Interviewer: An arginine juts from a target helix, beside a hydrophobic patch. It belongs to a VPS37 C-terminal domain-containing protein from Leucosporidium creatinivorum.

The target is: MQNSDLDALLAQLRQSQDAPPAPAPAPAPPTQLQPAPSQAQLDALLSSLSPAAPTSRTRDVTTLSFPESIPILQSLALDSHFLASVVRLRERQDEEEVKLRDERAKIEQECKRKGLSAPAVSSKLRLWDREALARWKKLQGDQQVQLQELGVPTFYRTRNESALKKQERVMSVLLGFLDDEQD

The starting 69-residue minibinder is: SKIKEKMIEFAEKQFQEGMSKLLEMEKEVKKEAKKSGIITEEEVTDIFDDMLVKLTKELIKIMKKIRRL

Here is the predicted structure of the unmutated complex.
Amino acid sequence: MQNSDLDALLAQLRQSQDAPPAPAPAPAPPTQLQPAPSQAQLDALLSSLSPAAPTSRTRDVTTLSFPESIPILQSLALDSHFLASVVRLRERQDEEEVKLRDERAKIEQECKRKGLSAPAVSSKLRLWDREALARWKKLQGDQQVQLQELGVPTFYRTRNESALKKQERVMSVLLGFLDDEQD
Amino acid sequence: SKIKEKMIEFAEKQFQEGMSKLLEMEKEVKKEAKKSGIITEEEVTDIFDDMLVKLTKELIKIMKKIRRL
Repeated sequence: MQNSDLDALLAQLRQSQDAPPAPAPAPAPPTQLQPAPSQAQLDALLSSLSPAAPTSRTRDVTTLSFPESIPILQSLALDSHFLASVVRLRERQDEEEVKLRDERAKIEQECKRKGLSAPAVSSKLRLWDREALARWKKLQGDQQVQLQELGVPTFYRTRNESALKKQERVMSVLLGFLDDEQD
Repeated sequence: SKIKEKMIEFAEKQFQEGMSKLLEMEKEVKKEAKKSGIITEEEVTDIFDDMLVKLTKELIKIMKKIRRL
């Protein structure tokens, strides 16, 4: 994978908001010299990021690209009711993880009480791990639907790897809103 | 709170400029990827989306700090 070339691009772009306008060594210069964006161009860009449109419950945001999702995410970040819902979903995941771990521990202790051999214990634990994975996947699917109903872009019930990547990016941004409690 | 409004406006303008630059660079990198075949266009999108995640998180932190003033 071409990480070294792209790492150089990432390093330069990491400072795009904080750095003075250092010349980017981008191999693709703009094809036309533009003056400062006109007010109309700025308004168009801000409209693409602004939650200016009232919520239309008929809009389908499940297939948006990540850049298209950003204005919606900014609006959701300011909604404390929405953020409380995200916290509850996060807590439900933590609770399920604890339950699954505790059930696994009970199975292992029962196997020891019965004096089962190590291979027999491993076999029972592998069977449990399959069941635990199924329960975890069901919880994830249910929460995809719940986030979709809350209006979070890119969320719908799916196992498609590309869609899950988009959802993880959106979720990373949303969880970033929650992490500022420490500041 | 005219000062808060101007600070927010400035931060959003800086974000818009950074996002526009990233999207333009993404287009050019996709041209190079299509020509060379070393990296797919989907891989380029993933990399630039990861950068946009970081940019968006920084904007959100700045906006929250400004609103607390």

How do they meet?

Designer: The binder's second helix offers Asp46 and Asp50 to that arginine, Arg169, while hydrophobic side chains cover the target's Phe66, Pro67, Ile70 and Phe177. All structures and effects here are computed, not measured. Each variant is built on the best binder so far, the template, and compared with it.

Interviewer: What comes of changing the binder's aspartate 49 to glutamate, lysine 57 to tyrosine and arginine 67 to tyrosine?

Designer: The predicted effect is strongly negative. In the template, Asp49 rests against target Phe66 and Arg169, and Lys57 hydrogen-bonds to target Ser172. Larger replacements may fit poorly, but the variant cannot be placed reliably.

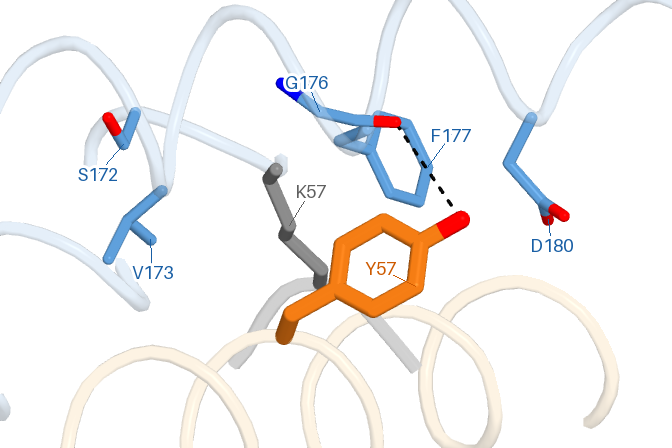
Lysine 57 to tyrosine near target Ser172, with the old side chain gray, the new orange and target residues blue. Throughout, dashed lines are the polar contacts of just the one model drawn; the text follows the consensus of the predictions, so the two can differ.

Interviewer: And leucine 52 to glutamine, leucine 59 to valine and arginine 67 to histidine?

Designer: They are expected to reduce affinity sharply, and no dependable complex emerges. Binder Leu52 covers target Phe66 and Pro67, nonpolar rings that probably suit a polar amide badly.

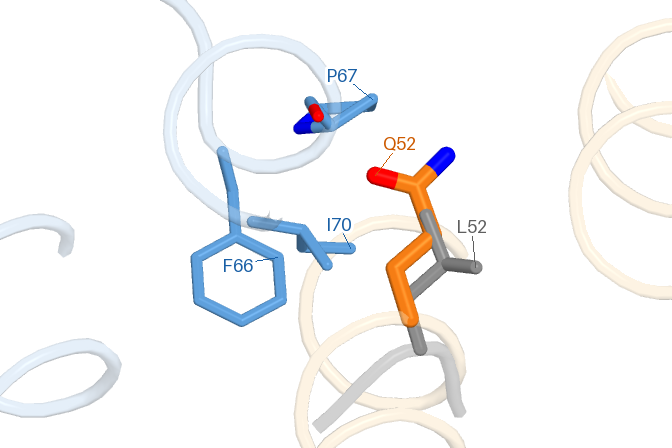
Leucine 52 to glutamine, overlaid beside target Phe66, Pro67 and Ile70.

Interviewer: What about leucine 22 to isoleucine, leucine 52 to glutamate and lysine 57 to alanine?

Designer: A large negative effect is predicted, with the binder's position uncertain. Burying a charge against target Phe66 is plausibly costly, and alanine cannot keep lysine's hydrogen bond to target Ser172.

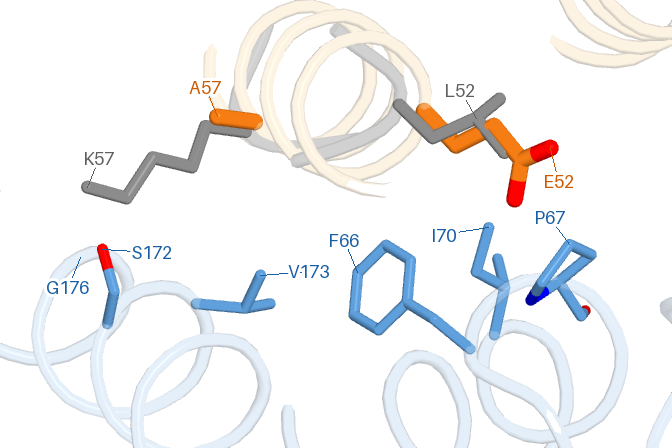
Leucine 52 to glutamate and lysine 57 to alanine, overlaid near target Phe66 and Ser172.

Interviewer: Take aspartate 49 to asparagine, leucine 52 to isoleucine and lysine 57 to histidine.

Designer: The predicted effect is negative. The binder shifts, its Ile52 adding target Ile70 and its His57 bonding to the backbone of target Ser172. Asn49 keeps aspartate's neighbours, so contacts hardly explain the decline; losing a charge beside target Arg169 may contribute.

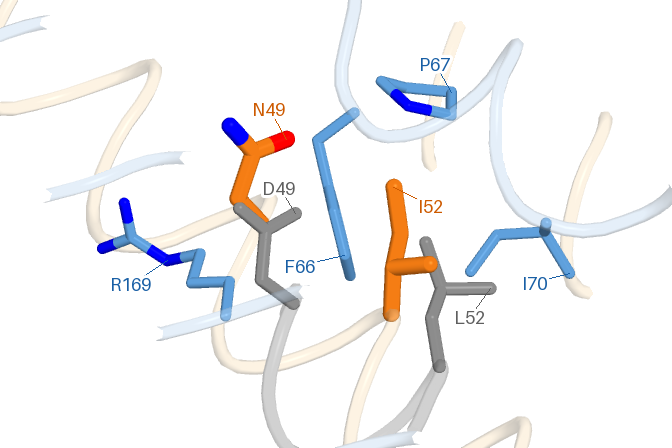
Leucine 52 to isoleucine and aspartate 49 to asparagine, with target Phe66, Ile70 and Arg169.

Interviewer: How do glutamate 43 to tryptophan, aspartate 46 to glutamate and isoleucine 47 to valine fare?

Designer: Reduced affinity is expected. In a shifted binder, Glu46 keeps the salt bridge to target Lys165 but loses the one to Arg169, perhaps because of its extra length. The other two positions make no lasting contact before or after.

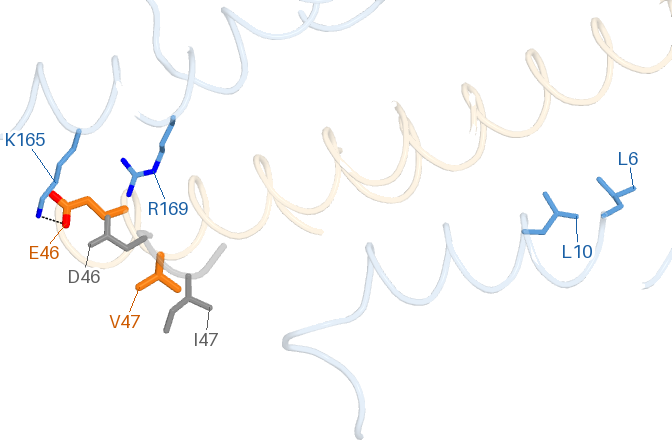
Aspartate 46 to glutamate and isoleucine 47 to valine, with target Lys165 and Arg169.

Interviewer: Consider phenylalanine 15 to glutamate, leucine 22 to phenylalanine and leucine 52 to glycine.

Designer: The predicted effect is severely negative, leaving no trustworthy arrangement. The substitutions remove hydrophobic cover from target Ile70, Phe66 and Pro67, and flexible glycine may also loosen the binder's second helix.

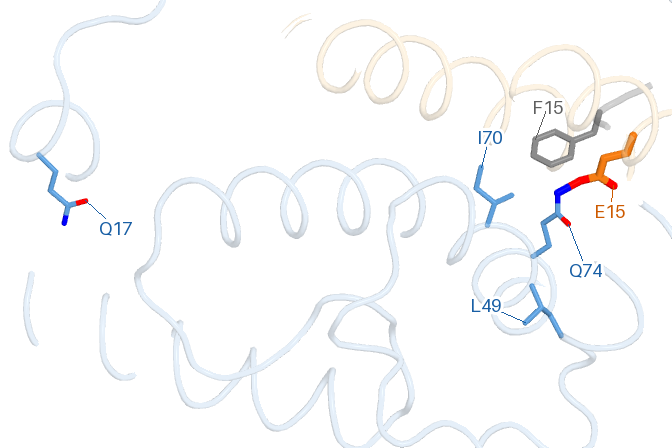
Phenylalanine 15 to glutamate near target Ile70 and Gln74.

Interviewer: And glutamine 16 to asparagine, isoleucine 38 to serine and methionine 51 to leucine?

Designer: Predicted affinity is essentially unchanged, so the template stays. These positions, in the first helix, loop and second helix respectively, have no persistent target partner in either version, although the binder shifts.

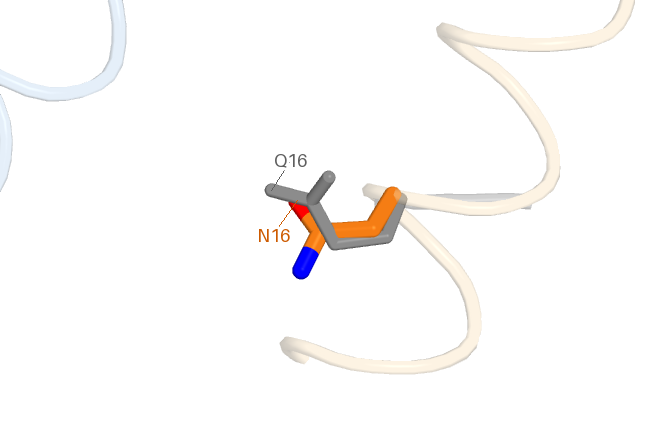
Glutamine 16 to asparagine, superimposed, with no target residue nearby.

Interviewer: What follows from phenylalanine 15 to methionine, isoleucine 39 to glutamate and aspartate 49 to glycine?

Designer: Expected affinity is greatly reduced, and the docking becomes unreliable. Glycine has no side chain to lay against target Phe66 and Arg169, while methionine may replace the ring at target Ile70 imperfectly.

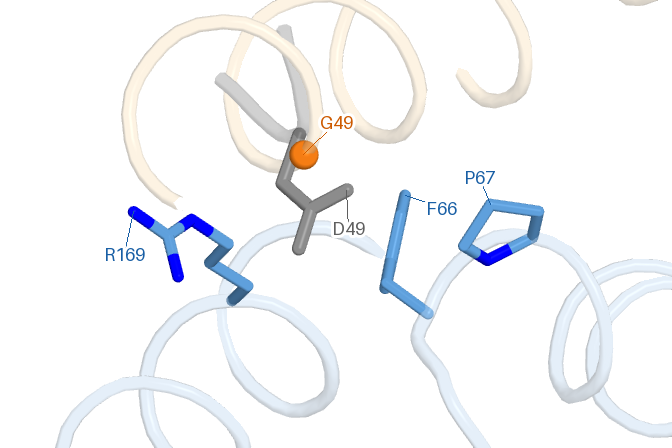
Aspartate 49 to glycine, overlaid beside target Phe66 and Arg169.

Interviewer: How about leucine 22 to aspartate, leucine 23 to glutamate and aspartate 46 to glutamate?

Designer: The prediction is strongly negative, without a credible placement. Binder Leu23 lies against target Pro67 in the template, and exchanging adjacent leucines for acids could disrupt both that contact and the binder's fold.

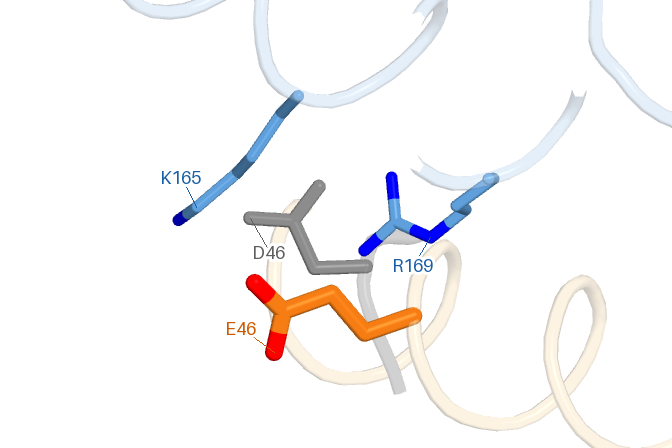
Aspartate 46 to glutamate, overlaid near target Lys165 and Arg169.

Interviewer: Take aspartate 46 to asparagine, aspartate 49 to serine and arginine 68 to lysine.

Designer: This variant is expected to reduce affinity. It docks differently, with Ser49 hydrogen-bonding to target Arg169. Position 46 loses its salt bridges to target Lys165 and Arg169, and position 68 its bridge to target Asp180, losses the new bond apparently cannot repay.

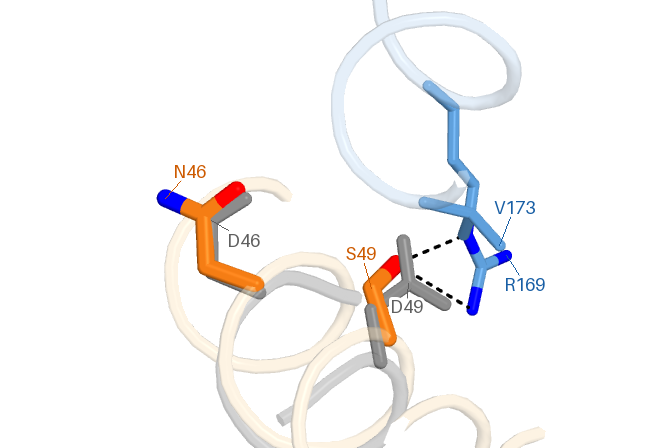
Aspartate 49 to serine and aspartate 46 to asparagine, superimposed near target Arg169 and Val173.

Interviewer: What happens with glutamate 28 to glycine, aspartate 49 to arginine and arginine 67 to proline?

Designer: A steep reduction in affinity is expected, with no convincing complex. Arginine at 49 would confront the like charge of target Arg169, and glycine and proline may each weaken a binder helix.

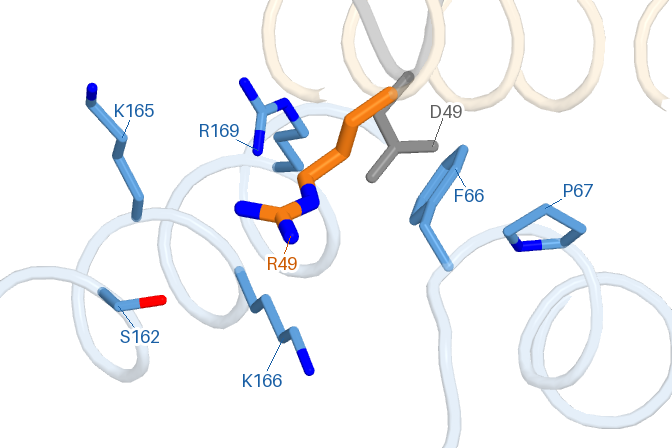
Aspartate 49 to arginine, overlaid near target Phe66, Lys165 and Arg169.

Interviewer: What of methionine 25 to phenylalanine, glutamate 43 to asparagine and aspartate 46 to lysine?

Designer: Their predicted effect is heavily negative. The binder adopts another arrangement, where its Lys46 has no stable partner and Met25's faint contact with target Leu9 is gone. Repulsion from target Lys165 and Arg169, which the aspartate pairs with, is a likely contributor.

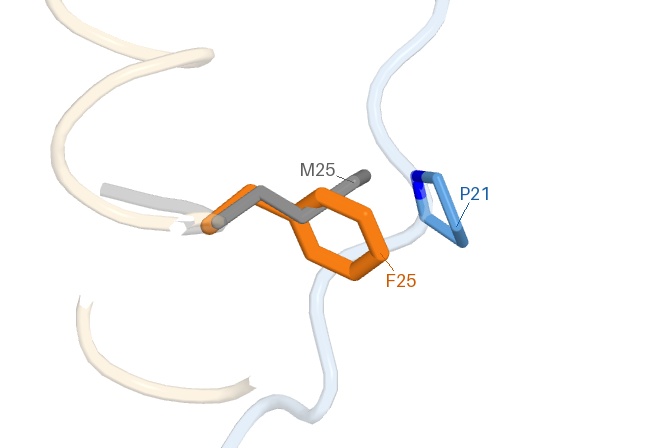
Methionine 25 to phenylalanine, superimposed near target Pro21.

Interviewer: Now methionine 25 to phenylalanine, aspartate 50 to tyrosine and arginine 68 to asparagine?

Designer: They are expected to reduce affinity greatly. Binder Tyr50 only grazes target Arg169, and Asn68 leaves target Asp180. New packing in the shifted complex seems insufficient to replace the template's salt bridges at those positions.

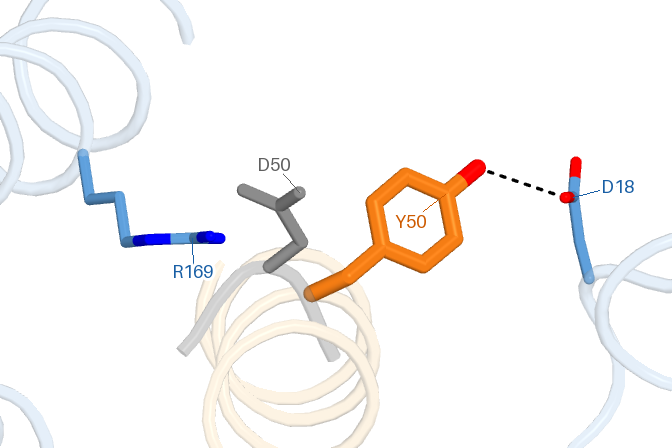
Aspartate 50 to tyrosine near target Arg169 and Asp18.

Interviewer: Consider aspartate 49 to glutamate, threonine 56 to lysine and isoleucine 60 to arginine.

Designer: The predicted effect is strongly negative, and the placement is uncertain. Binder Thr56 and Ile60 sit against target Val173 and Phe177 respectively, a nonpolar surface that probably resists long, charged replacements.

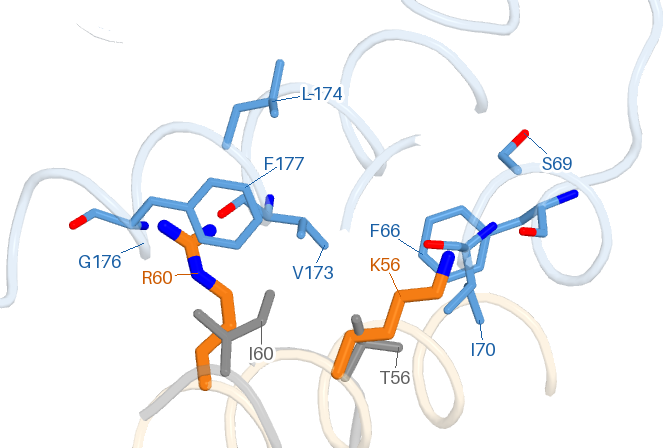
Isoleucine 60 to arginine and threonine 56 to lysine, overlaid near target Val173 and Phe177.

Interviewer: What about aspartate 46 to asparagine, leucine 52 to isoleucine and lysine 54 to alanine?

Designer: The predicted effect is positive, and all three enter the template. With a shift, binder Ile52 and Thr56 both reach target Ile70. Asn46 loses the salt bridges but hydrogen-bonds to target Arg169, while position 54 stays out of contact. Broader packing may help, yet Ile52 and Asn46 each appear in poorer variants too, so neither earns sole credit.

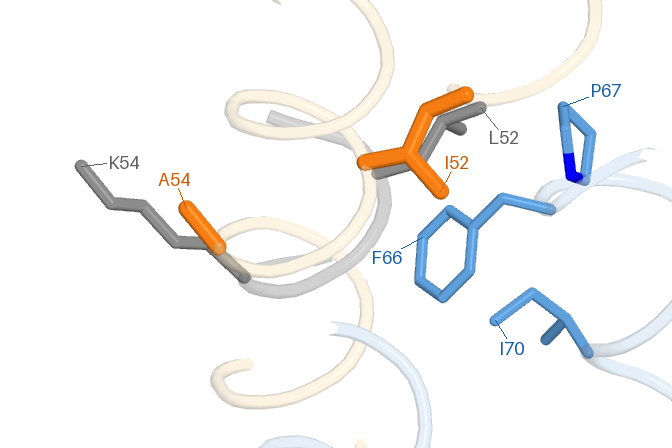
Leucine 52 to isoleucine and lysine 54 to alanine, with target Phe66, Pro67 and Ile70.

Interviewer: And lysine 57 to valine, lysine 61 to arginine and arginine 68 to alanine?

Designer: Much lower affinity is expected. Valine cannot supply the hydrogen bond to target Ser172, and alanine removes Arg68's salt bridge, in this template to target Asp183, which binder Arg61 merely brushes. The shifted binder also loses packing against target Ile70.

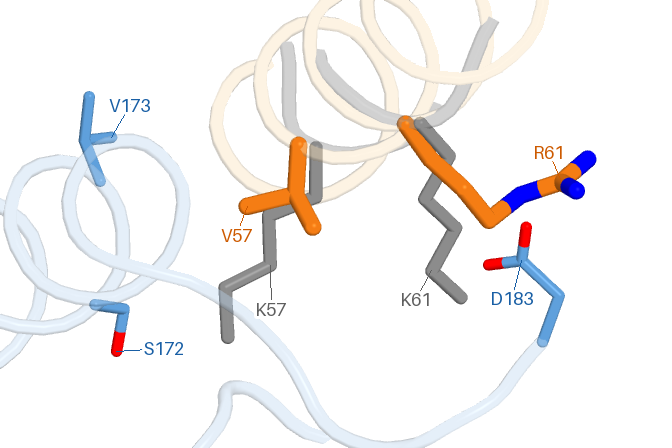
Lysine 57 to valine and lysine 61 to arginine, superimposed near target Ser172 and Asp183.

Interviewer: Take methionine 19 to phenylalanine, lysine 27 to alanine and leucine 59 to histidine.

Designer: This variant is expected to enhance affinity and becomes the template. Where binder Met19 skims target Ile70, Phe19 nestles against target Leu42, Pro67 and Ile70. The other two positions gain no contacts, though binder Lys64 now bonds to target Leu178's backbone. The ring plausibly fills a hydrophobic gap, but its contribution is not isolated.

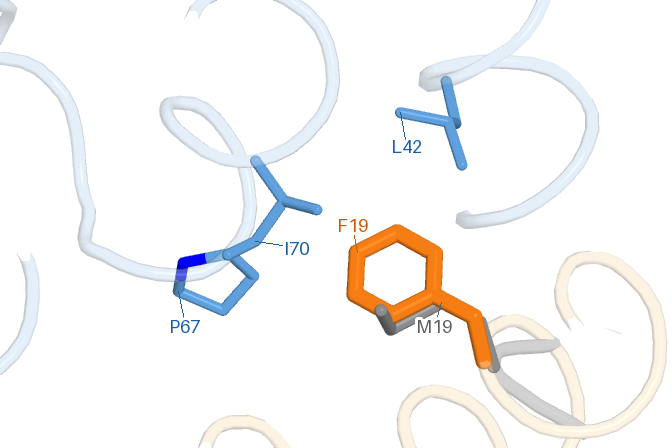
Methionine 19 to phenylalanine, superimposed beside target Leu42, Pro67 and Ile70.

Interviewer: How do serine 20 to lysine, lysine 21 to phenylalanine and aspartate 49 to asparagine fare?

Designer: A large negative effect is predicted, with no reliable docking. The template's Asp49 now forms a salt bridge with target Arg169, which neutral asparagine cannot preserve, though the first-helix substitutions may also matter.

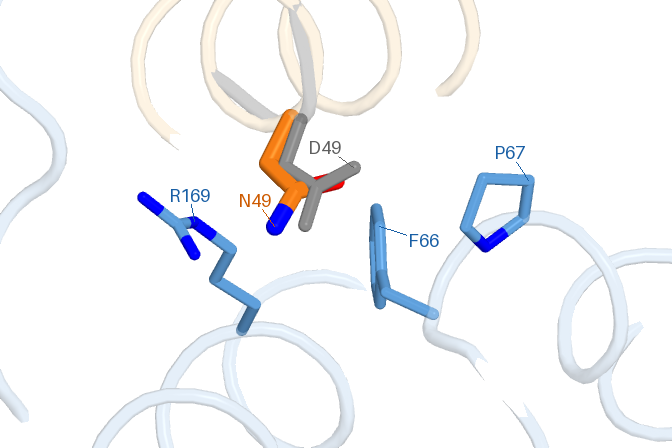
Aspartate 49 to asparagine, overlaid near target Phe66 and Arg169.

Interviewer: Which design leads overall?

Designer: The one carrying Phe19, Ala27, Asn46, Ile52, Ala54 and His59, together expected to enhance affinity greatly over the start: SKIKEKMIEFAEKQFQEGFSKLLEMEAEVKKEAKKSGIITEEEVTNIFDDMIVALTKEHIKIMKKIRRL

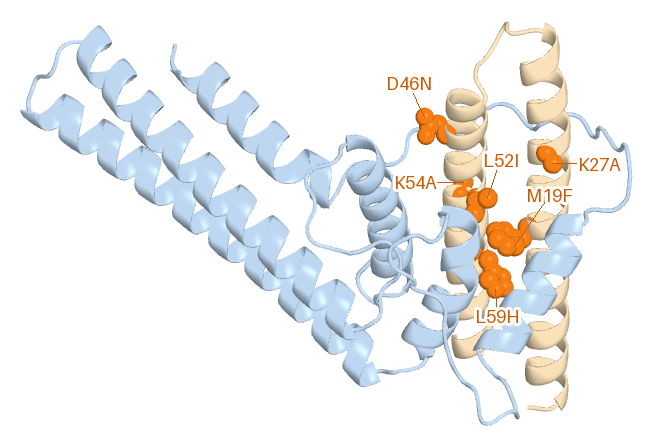
The final complex, target pale blue and binder pale orange, with substituted side chains as orange spheres.

Interviewer: What does this target want?

Designer: The predictions favor hydrophobic binder residues, Phe19, Leu23, Ile52 and Val53, over the target's Leu42, Phe66, Pro67 and Ile70, with uncharged Thr56 and Ile60 covering target Val173 and Phe177. They favor aspartates at binder positions 49 and 50 and a hydrogen-bonding residue at 46 around target Arg169, plus lysines at 57 and 64 to reach target Ser172 and nearby backbone. Since substitutions come in groups, the warnings are inferences: avoid positive charge facing the arginine, charge on the hydrophobic patch, and glycine or proline within the helices.